The target is a DUF6894 family protein from Brevundimonas.

Target sequence: MPRYFFRLRDGEVIRDEDGEDLADNDAACAVALEVFTETIPSRRETLMGGGDYEVMVTNADNGQVYSVTAQGRRF

Starting antibody Fv, with its heavy (H:) and light (L:) chains each numbered sequentially: VH: EVQLVQSGAEVKKPGESLKISCQAFGYTFSLYKLEWIRQMPGQGLEWIGLIFAIYGNINYNENFKGQATLSADKSSSTAYLQWSSLKASDTAMYFCARIDGFIDDGVINIYWGQGTMVTVSS VL: DVVMTQTPLSLPVTPGEPASISCTSGQSLVDSNGNTYLHWYLQKPGQSPKLLIYKVSNRASGVPDRFSGSGSGTDFTLKISRVEAEDVGVYFCSQKGRNSQTFGQGTKLEIK

Predicted structure:
């Protein structure tokens, strides 16, 4: 199975340095969306303050596979 | 605060099966590895295996393959340990523990459940 | 399986004096990323184990600074600079691999 690496960015960067073996790119994208959904509540202050939050996936060759982002905007 | 609450003590006969639970509170269940460890009376600790629910990964100690089965229910934030065909030598305190998983802020915290005493006797 | 050996297995100590526990492995614990997942736990009487030291030398949250860990490769040490009555219990070292974990036999610390 290919190895994938996940990064969470909220001003700081948090990584899963071990990575995980997943079936394919579609599986990795699904995991990224699940991580994103599960972690949004803890990013409330960042998003309310107009900051960005991103979950990004790379493969074992550092190739970008998927990215999902959120930004809160105040008017 | 992180808390793991395990099911109550069990008394079993040899040959019976076991299913014990570990319910997680205070964190996002699927984003952390949860492992099972047992401690036989007056003895050290044996690692049984772990489950990482977000990936659907399960890893077993080779010594317990075919006997132990790990599972998890994300909707109830509950992990299960099943044990087939118990022997008297399986008498132990069974612990679940949350260890580091996908999300890591650089500080490792490991939280243990209170333990489930399982007694196997004729 | 990586064998973890602790010495001593029994450690009677006078309050206020230092204590030292050794943990050795049958093979190097440095992983392919350069990390060493060697941890120390304290199991007080009637309780679950609690993390004291992670990755050789880092104190877990709430652990007093009288506890320190050191070592590398195959040889590791837990030190208590001044033993207090609350430190009584069994100390375990562990190593964690990617898909495995093994524990030392435990060291029972007692007040003499």
């Amino acid at each position: 199975m290919p190895r994938y690496f996940f990064r969470l960015r909220d001003g700081e960067v948090i990584r899963d340095e071990d990575g995980e073996d997943l079936a394919d790119n579609d599986a990795a994208c699904a995991v990224a969306l699940e991580v994103f959904t599960e972690t949004i509540p803890s990013r409330r202050e960042t998003l309310m303050g107009g900051g960005d939050y991103e979950v990004m996936v790379t493969n074992a060759d550092n190739g970008q596979v998927y990215s999902v982002t959120a930004q809160g905007r105040r008017f | 605060e992180v808390q793991l609450v395990q099911s109550g003590a069990e008394v079993k006969k040899p040959g019976e099966s076991l299913k014990i639970s570990c319910q997680a509170f205070g964190y996002t269940f699927s984003l952390y590895k949860l492992e099972w460890i047992r401690q036989m009376p007056g003895q050290g600790l044996e690692w049984i295996g772990l489950i990482f629910a977000i990936y659907g990964n399960i890893n077993y100690n080779e010594n317990f393959k075919g006997q132990a089965t790990l599972s998890a229910d994300k909707s109830s934030s509950t992990a299960y340990l099943q044990w087939s065909s118990l022997k008297a030598s399986d008498t132990a305190m069974y612990f679940c523990a949350r260890i580091d998983g996908f999300i890591d802020d650089g500080v490792i915290n490991i939280y243990w459940g209170q333990g489930t005493m399982v007694t196997v006797s004729s | 399986d990586v064998v973890m050996t602790q010495t001593p297995l029994s450690l009677p100590v006078t309050p206020g004096e230092p204590a030292s526990i050794s943990c050795t492995s049958g093979q190097s614990l440095v992983d392919s990323n350069g990390n060493t997942y060697l941890h120390w736990y304290l199991q007080k009487p009637g309780q679950s184990p609690k993390l004291l030291i992670y990755k050789v030398s880092n104190r877990a949250s709430g652990v007093p600074d009288r506890f320190s860990g050191s070592g590398s490769g195959t040889d590791f040490t837990l030190k208590i600079s001044r033993v207090e009555a609350e430190d009584v219990g069994v100390y375990f070292c562990s190593q964690k691999g990617r898909n495995s974990q093994t524990f030392g036999q435990g060291t029972k610390l007692e007040i003499k």

All structures and effects on binding are computed rather than measured, with each outcome reflecting how a structure prediction model scores the interface.

Round 1 tries H:D104K in CDR-H3, and the swap is predicted to be tolerated, with no clear change in rank. H:Asp104 only grazes target Ile14, whereas lysine forms salt bridges with target Asp16 and Asp18. Meanwhile, H:Tyr55 and H:Phe102 lose packing against target Phe6 and Leu8, respectively, and H:Asn57 loses its hydrogen bond to target Glu20. These losses may cancel the new attraction, and the starting design is kept.

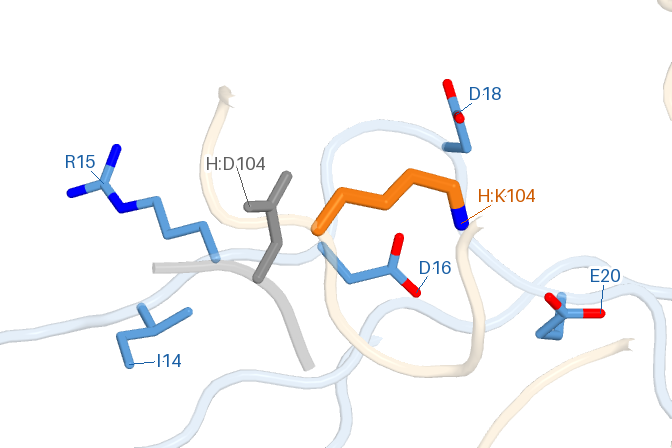
H:D104K is shown with the old side chain in gray, the new one in orange, and target residues including Ile14, Asp16 and Asp18 in blue. Only one of the repeated predictions is pictured each time, with dashes for its possible hydrogen bonds; the discussion ignores those that don't recur across predictions.

Round 2 makes H:L31K in CDR-H1, a large predicted loss. H:Leu31 rests against Val35 and Glu38 on the target helix, but the lysine variant cannot be placed with confidence. Although a nearby glutamate might seem to invite a positive charge, nonpolar packing probably matters more here. Leucine stays.

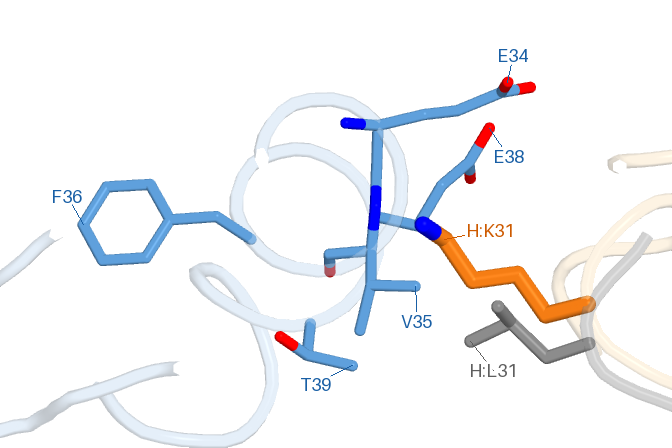
H:L31K is overlaid on the earlier design's pose, beside target Val35, Glu38 and Thr39.

In round 3, H:N57R in CDR-H2 ranks higher. Where asparagine makes a hydrogen bond to target Glu20, arginine lies against that residue and forms a salt bridge. Its reach and charge plausibly suit this acidic loop. Elsewhere, H:Ile103 gains packing with target Ile14, while H:Leu31 loses contact with target Val35 and H:Phe102 with target Asp16. This variant becomes the best design so far.

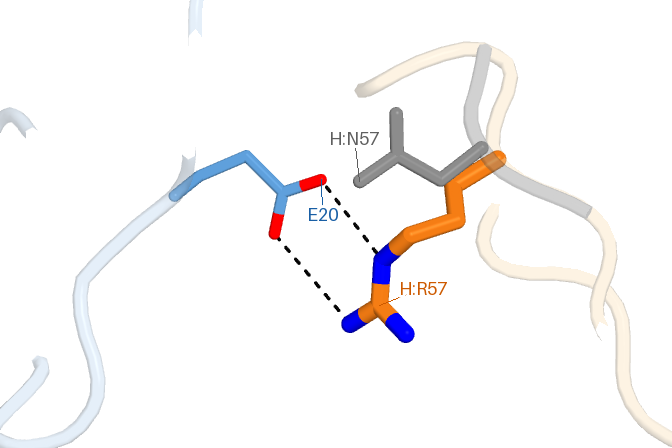
H:N57R is shown next to target Glu20.

Round 4 tests H:Y55W in CDR-H2 and is inferior by the score. H:Tyr55 nestles against target Phe6, Glu20 and Val31 and hydrogen-bonds to target Asp16. Tryptophan keeps that packing, adds target Val35 and bonds to target Glu20 instead. However, the binder shifts, and H:Thr28, H:Arg57 and H:Phe102 each give up some packing even as other contacts form. The larger ring seems to fit only at its neighbors' expense, and it is dropped.

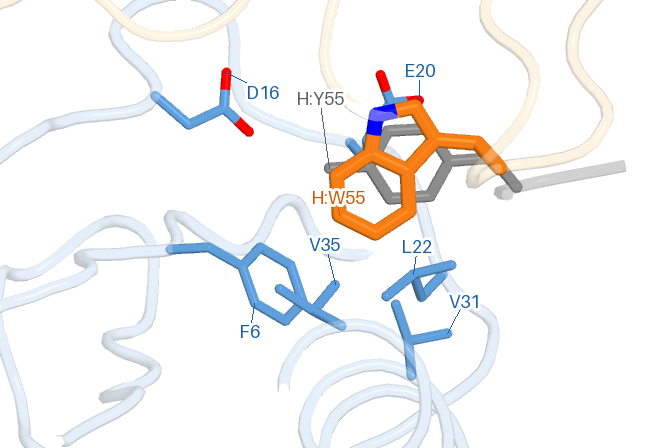
H:Y55W appears among target Phe6, Asp16, Glu20, Val31 and Val35.

Round 5 introduces L:R98N in CDR-L3 and ranks about level with the best design so far. L:Arg98 bonds to the backbone of target Gly19 and pairs with target Glu20, but also sits near the like charge of target Arg3. Asparagine makes no lasting contact. Removing attraction and repulsion together may leave the balance unchanged. Arginine is retained.

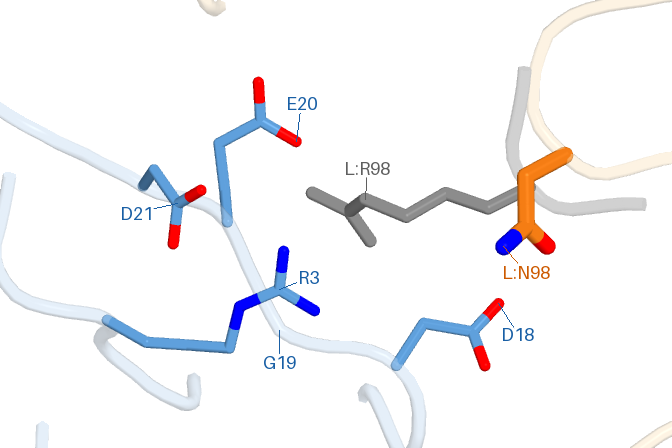
L:R98N is shown near target Arg3, Gly19 and Glu20.

Round 6 combines H:R57L + L:N35G, and the variant is expected to be a weaker binder. Leucine only brushes target Glu20, giving up the arginine's salt bridge, while glycine in CDR-L1 loses the asparagine's faint contact with target Glu17. The missing charge pair is a plausible cause, but the two effects are not separated. Neither swap is kept.

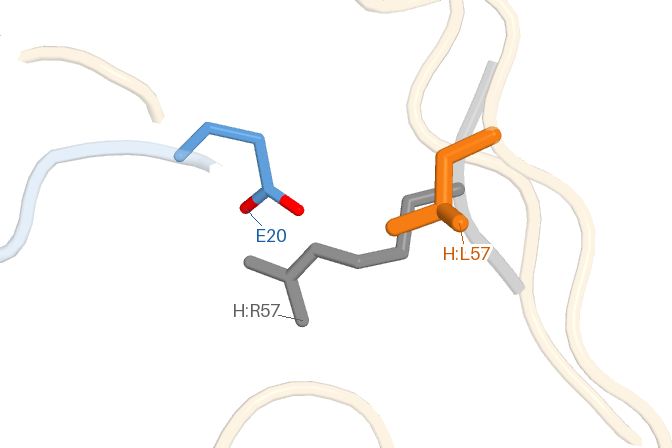
H:R57L is drawn with target Glu20.

In round 7, H:I54D in CDR-H2 is predicted to be severely damaging. H:Ile54 lies against target Glu34 and Val35, and with aspartate there is no reliable model of the complex. The swap removes a hydrophobic contact and would put a negative charge beside a glutamate, and either could explain the result. Isoleucine remains.

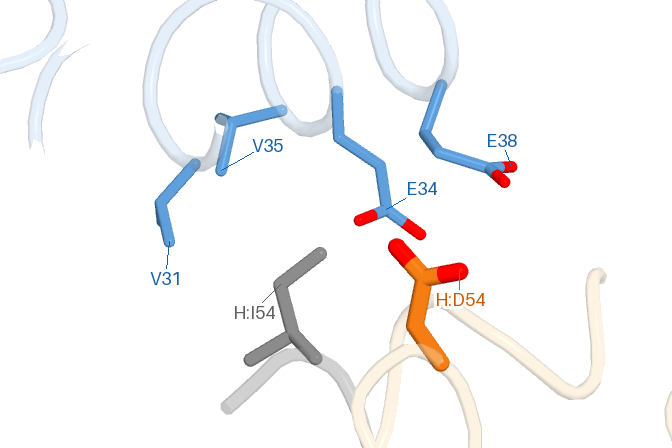
H:I54D is overlaid on the earlier design's pose, near target Val31, Glu34, Val35 and Glu38.

Round 8 makes H:I103F in CDR-H3, which is neutral by the score. Isoleucine and phenylalanine both contact Leu8 and Ile14 on the target's strands. The ring finds no additional partner, so its extra bulk appears to offer little, and it is not carried forward.

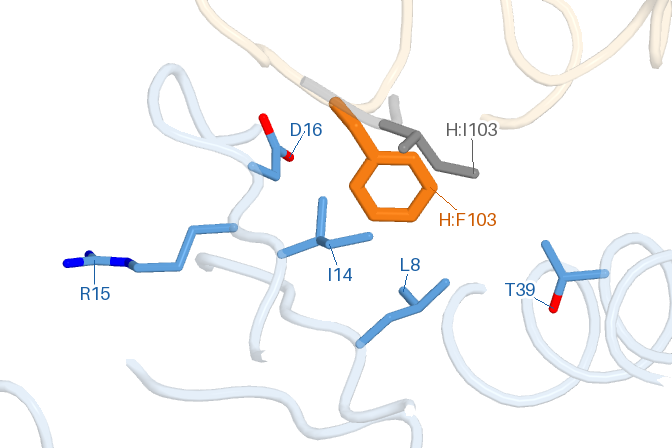
H:I103F is shown with target Leu8, Ile14 and Arg15.

Round 9 pairs H:R57N + H:F102H and ranks far lower. Beforehand, H:Arg57 engages target Glu20, and H:Phe102 in CDR-H3 covers target Phe6, Leu8 and Val35. Afterward, the binder's placement is uncertain. Restoring asparagine undoes round 3, but this loss is larger than that gain, suggesting that polar histidine also suits the hydrophobic patch poorly. Both swaps are discarded.

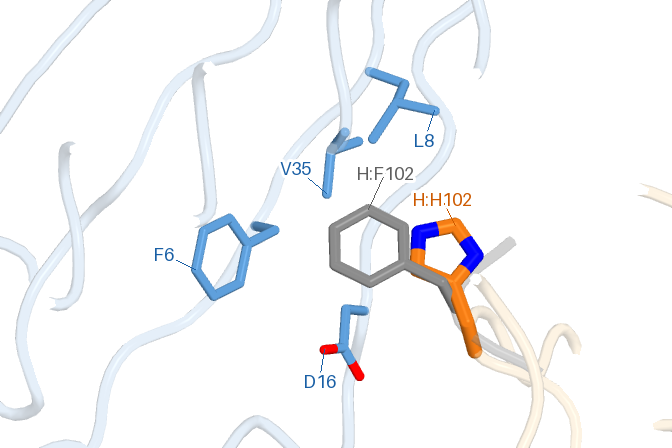
H:F102H appears beside target Phe6, Leu8, Asp16 and Val35.

Round 10 tries H:Y55Q, and the predicted loss is large. The variant has no dependable pose from which to read contacts. Glutamine can form hydrogen bonds, but it lacks the flat ring that tyrosine sets against target Phe6 and Val31, so the ring is probably the important feature. The swap is rejected.

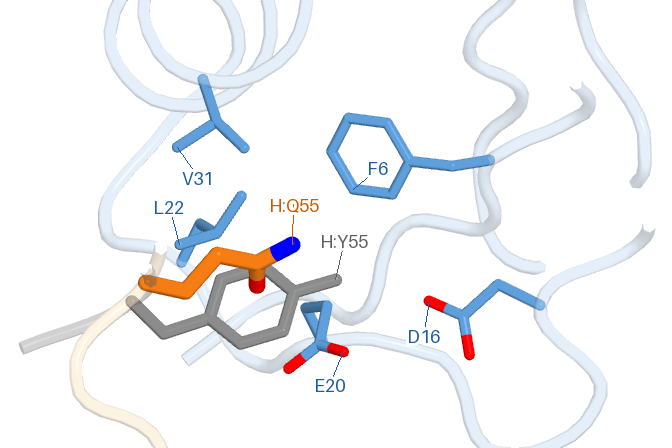
H:Y55Q is drawn among target Phe6, Asp16, Glu20 and Val31.

In round 11, H:R57D + L:R98V is far inferior by the score. Both arginines form salt bridges with target Glu20, and the variant lacking them cannot be docked confidently. Aspartate would face a like charge, while the valine side chain cannot bond to the backbone of target Gly19. Since losing L:Arg98 is tolerated in round 5, suspicion falls on the aspartate, although neither swap is tested alone. Both arginines stay.

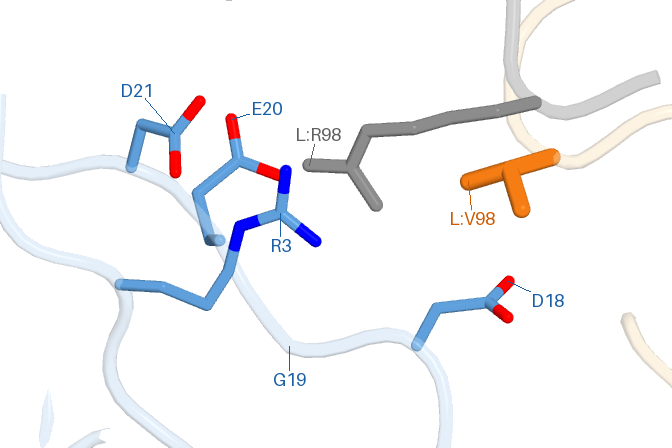
L:R98V is overlaid on the earlier design's pose, beside target Arg3, Gly19 and Glu20.

Round 12 brings H:I54L + H:F102L, a pair predicted to be tolerated without clear gain. H:Leu54 meets target Glu34 and Val35 just as isoleucine does. H:Leu102 keeps target Phe6 but exchanges target Leu8 and Val35 for Asp16 and Glu20. Other contacts rearrange around target Glu20, which gains a salt bridge from H:Lys33 and loses packing from H:Arg57. Both positions seem able to accept another hydrophobic shape. The best design so far is unchanged.

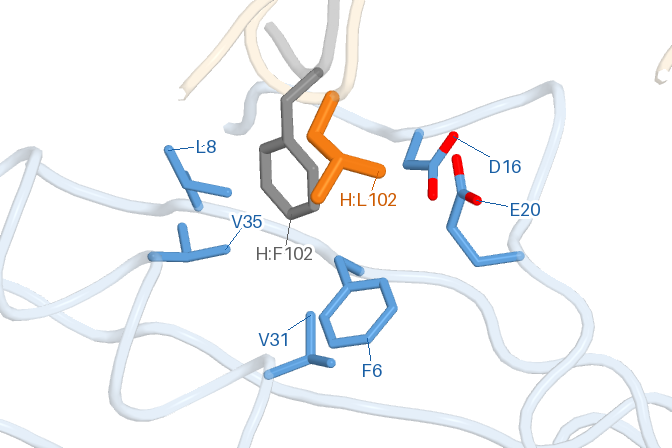
H:F102L is shown with target Phe6, Leu8, Asp16, Glu20 and Val35.

Round 13 tests H:Y55F, and the variant is expected to be a much stronger binder. Removing the hydroxyl ends the hydrogen bond to target Asp16, yet the ring now packs against that residue and target Val35 while keeping target Phe6, Glu20 and Val31. H:Lys33 and H:Arg57 gain salt bridges to target Asp18, and H:Leu31 reaches target Thr39, although CDR-H3 sheds some hydrophobic contacts. Taken with the tryptophan and glutamine results, this suggests a site suited to a compact, nonpolar ring. The variant becomes the best design so far.

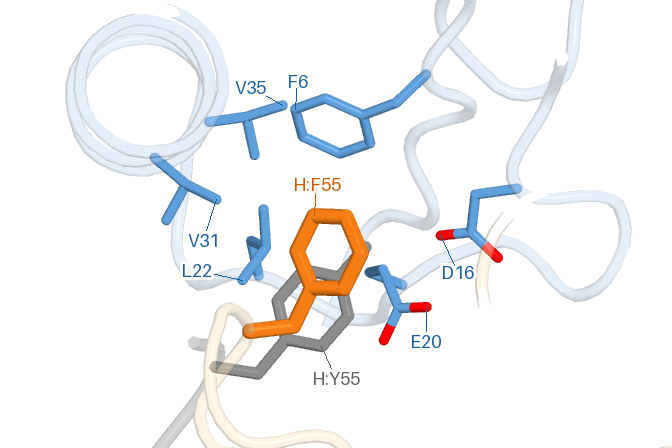
H:Y55F appears among target Phe6, Asp16, Glu20, Val31 and Val35.

In round 14, H:I103T ranks far lower. In the best design so far, H:Ile103 shares a backbone-to-backbone hydrogen bond with target Arg15, a residue that threonine scarcely reaches. New polar contacts form with target Glu38 and Glu20, but H:Phe55 loses target Val35 and H:Arg57 loses its bridge to target Asp18. The smaller, more polar residue may alter how the whole binder sits. The variant is set aside.

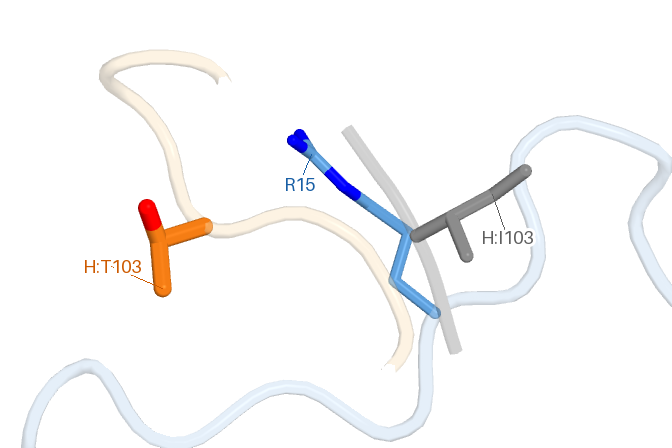
H:I103T is shown near target Arg15, with the old binder laid onto the new pose.

Round 15 joins H:I54N + H:F102Y and is predicted to be highly damaging. H:Asn54 trades packing against target Glu34 and Val35 for a hydrogen bond to target Glu38. H:Phe102 spans target Leu8, Ile14, Arg15, Asp16 and Val35, whereas tyrosine merely skims target Arg15, Asp16 and Glu17. The backbone bond from H:Ile103 also disappears. Added polarity at two hydrophobic contacts is a likely cause, though each swap's share is unknown. Neither is adopted.

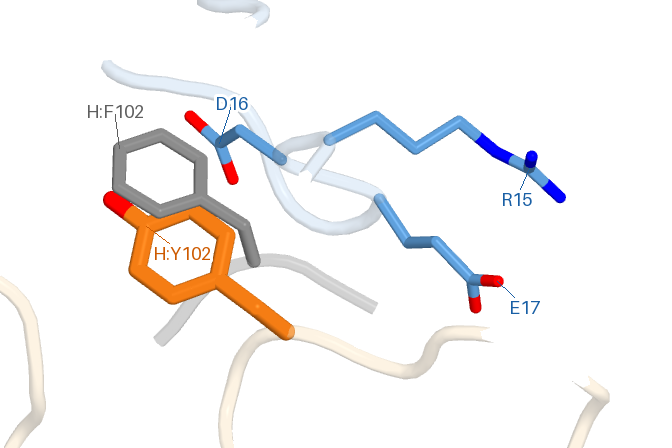
H:F102Y is shown near target Arg15, Asp16 and Glu17, with the old binder laid onto the new pose.

Round 16 combines H:I103T + L:D31R, a predicted gain. H:Thr103 now keeps the backbone bond with target Arg15 and adds a hydrogen bond to target Glu17, while H:Asp104 loses packing against target Ile14. This variant differs from that of round 14 only by L:D31R in CDR-L1, yet neither aspartate nor arginine there touches the target consistently, so direct contacts do not explain the reversal. The added positive charge may act at a distance on the acidic target loop. Both swaps are kept.

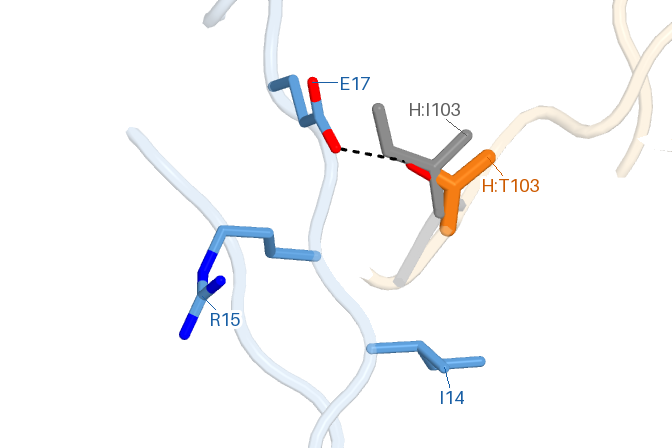
H:I103T is drawn with target Ile14, Arg15 and Glu17.

The best design overall carries H:Y55F + H:N57R + H:I103T + L:D31R. It ranks far higher than the start, and its interface is predicted with confidence.

Final sequence: VH: EVQLVQSGAEVKKPGESLKISCQAFGYTFSLYKLEWIRQMPGQGLEWIGLIFAIFGRINYNENFKGQATLSADKSSSTAYLQWSSLKASDTAMYFCARIDGFTDDGVINIYWGQGTMVTVSS VL: DVVMTQTPLSLPVTPGEPASISCTSGQSLVRSNGNTYLHWYLQKPGQSPKLLIYKVSNRASGVPDRFSGSGSGTDFTLKISRVEAEDVGVYFCSQKGRNSQTFGQGTKLEIK

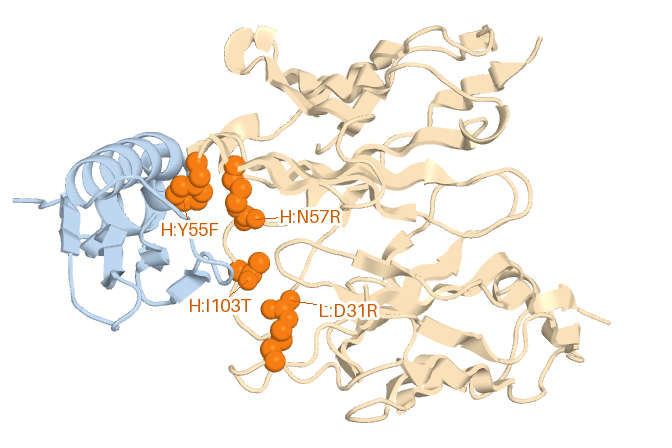
The whole final complex is shown with the target in pale blue, the binder in pale orange and the side chains that differ from the start as orange spheres.

Against this target, the predictions favor a hydrophobic center bordered by positive charge. At the center, H:Phe55 covers target Phe6, Val31 and Val35, outranking tyrosine, tryptophan and glutamine. H:Leu31 and H:Ile54 rest on the target helix, and H:Phe102 reaches from that helix to the strands. These positions appear to need nonpolar side chains, with leucines tolerated together at H:54 and H:102.

At the border, the predictions favor arginine at H:57, which pairs with target Asp18 and Glu20, while H:Lys33 also meets target Asp18. They also favor keeping the backbone bond from H:103 to target Arg15, with threonine advantageous there only alongside L:D31R. They argue against charged or polar residues in the hydrophobic center, an oversized ring at H:55, and loss of the positive charge at H:57. A new hydrogen bond or salt bridge is not by itself expected to improve binding, because it must be weighed against the packing it displaces.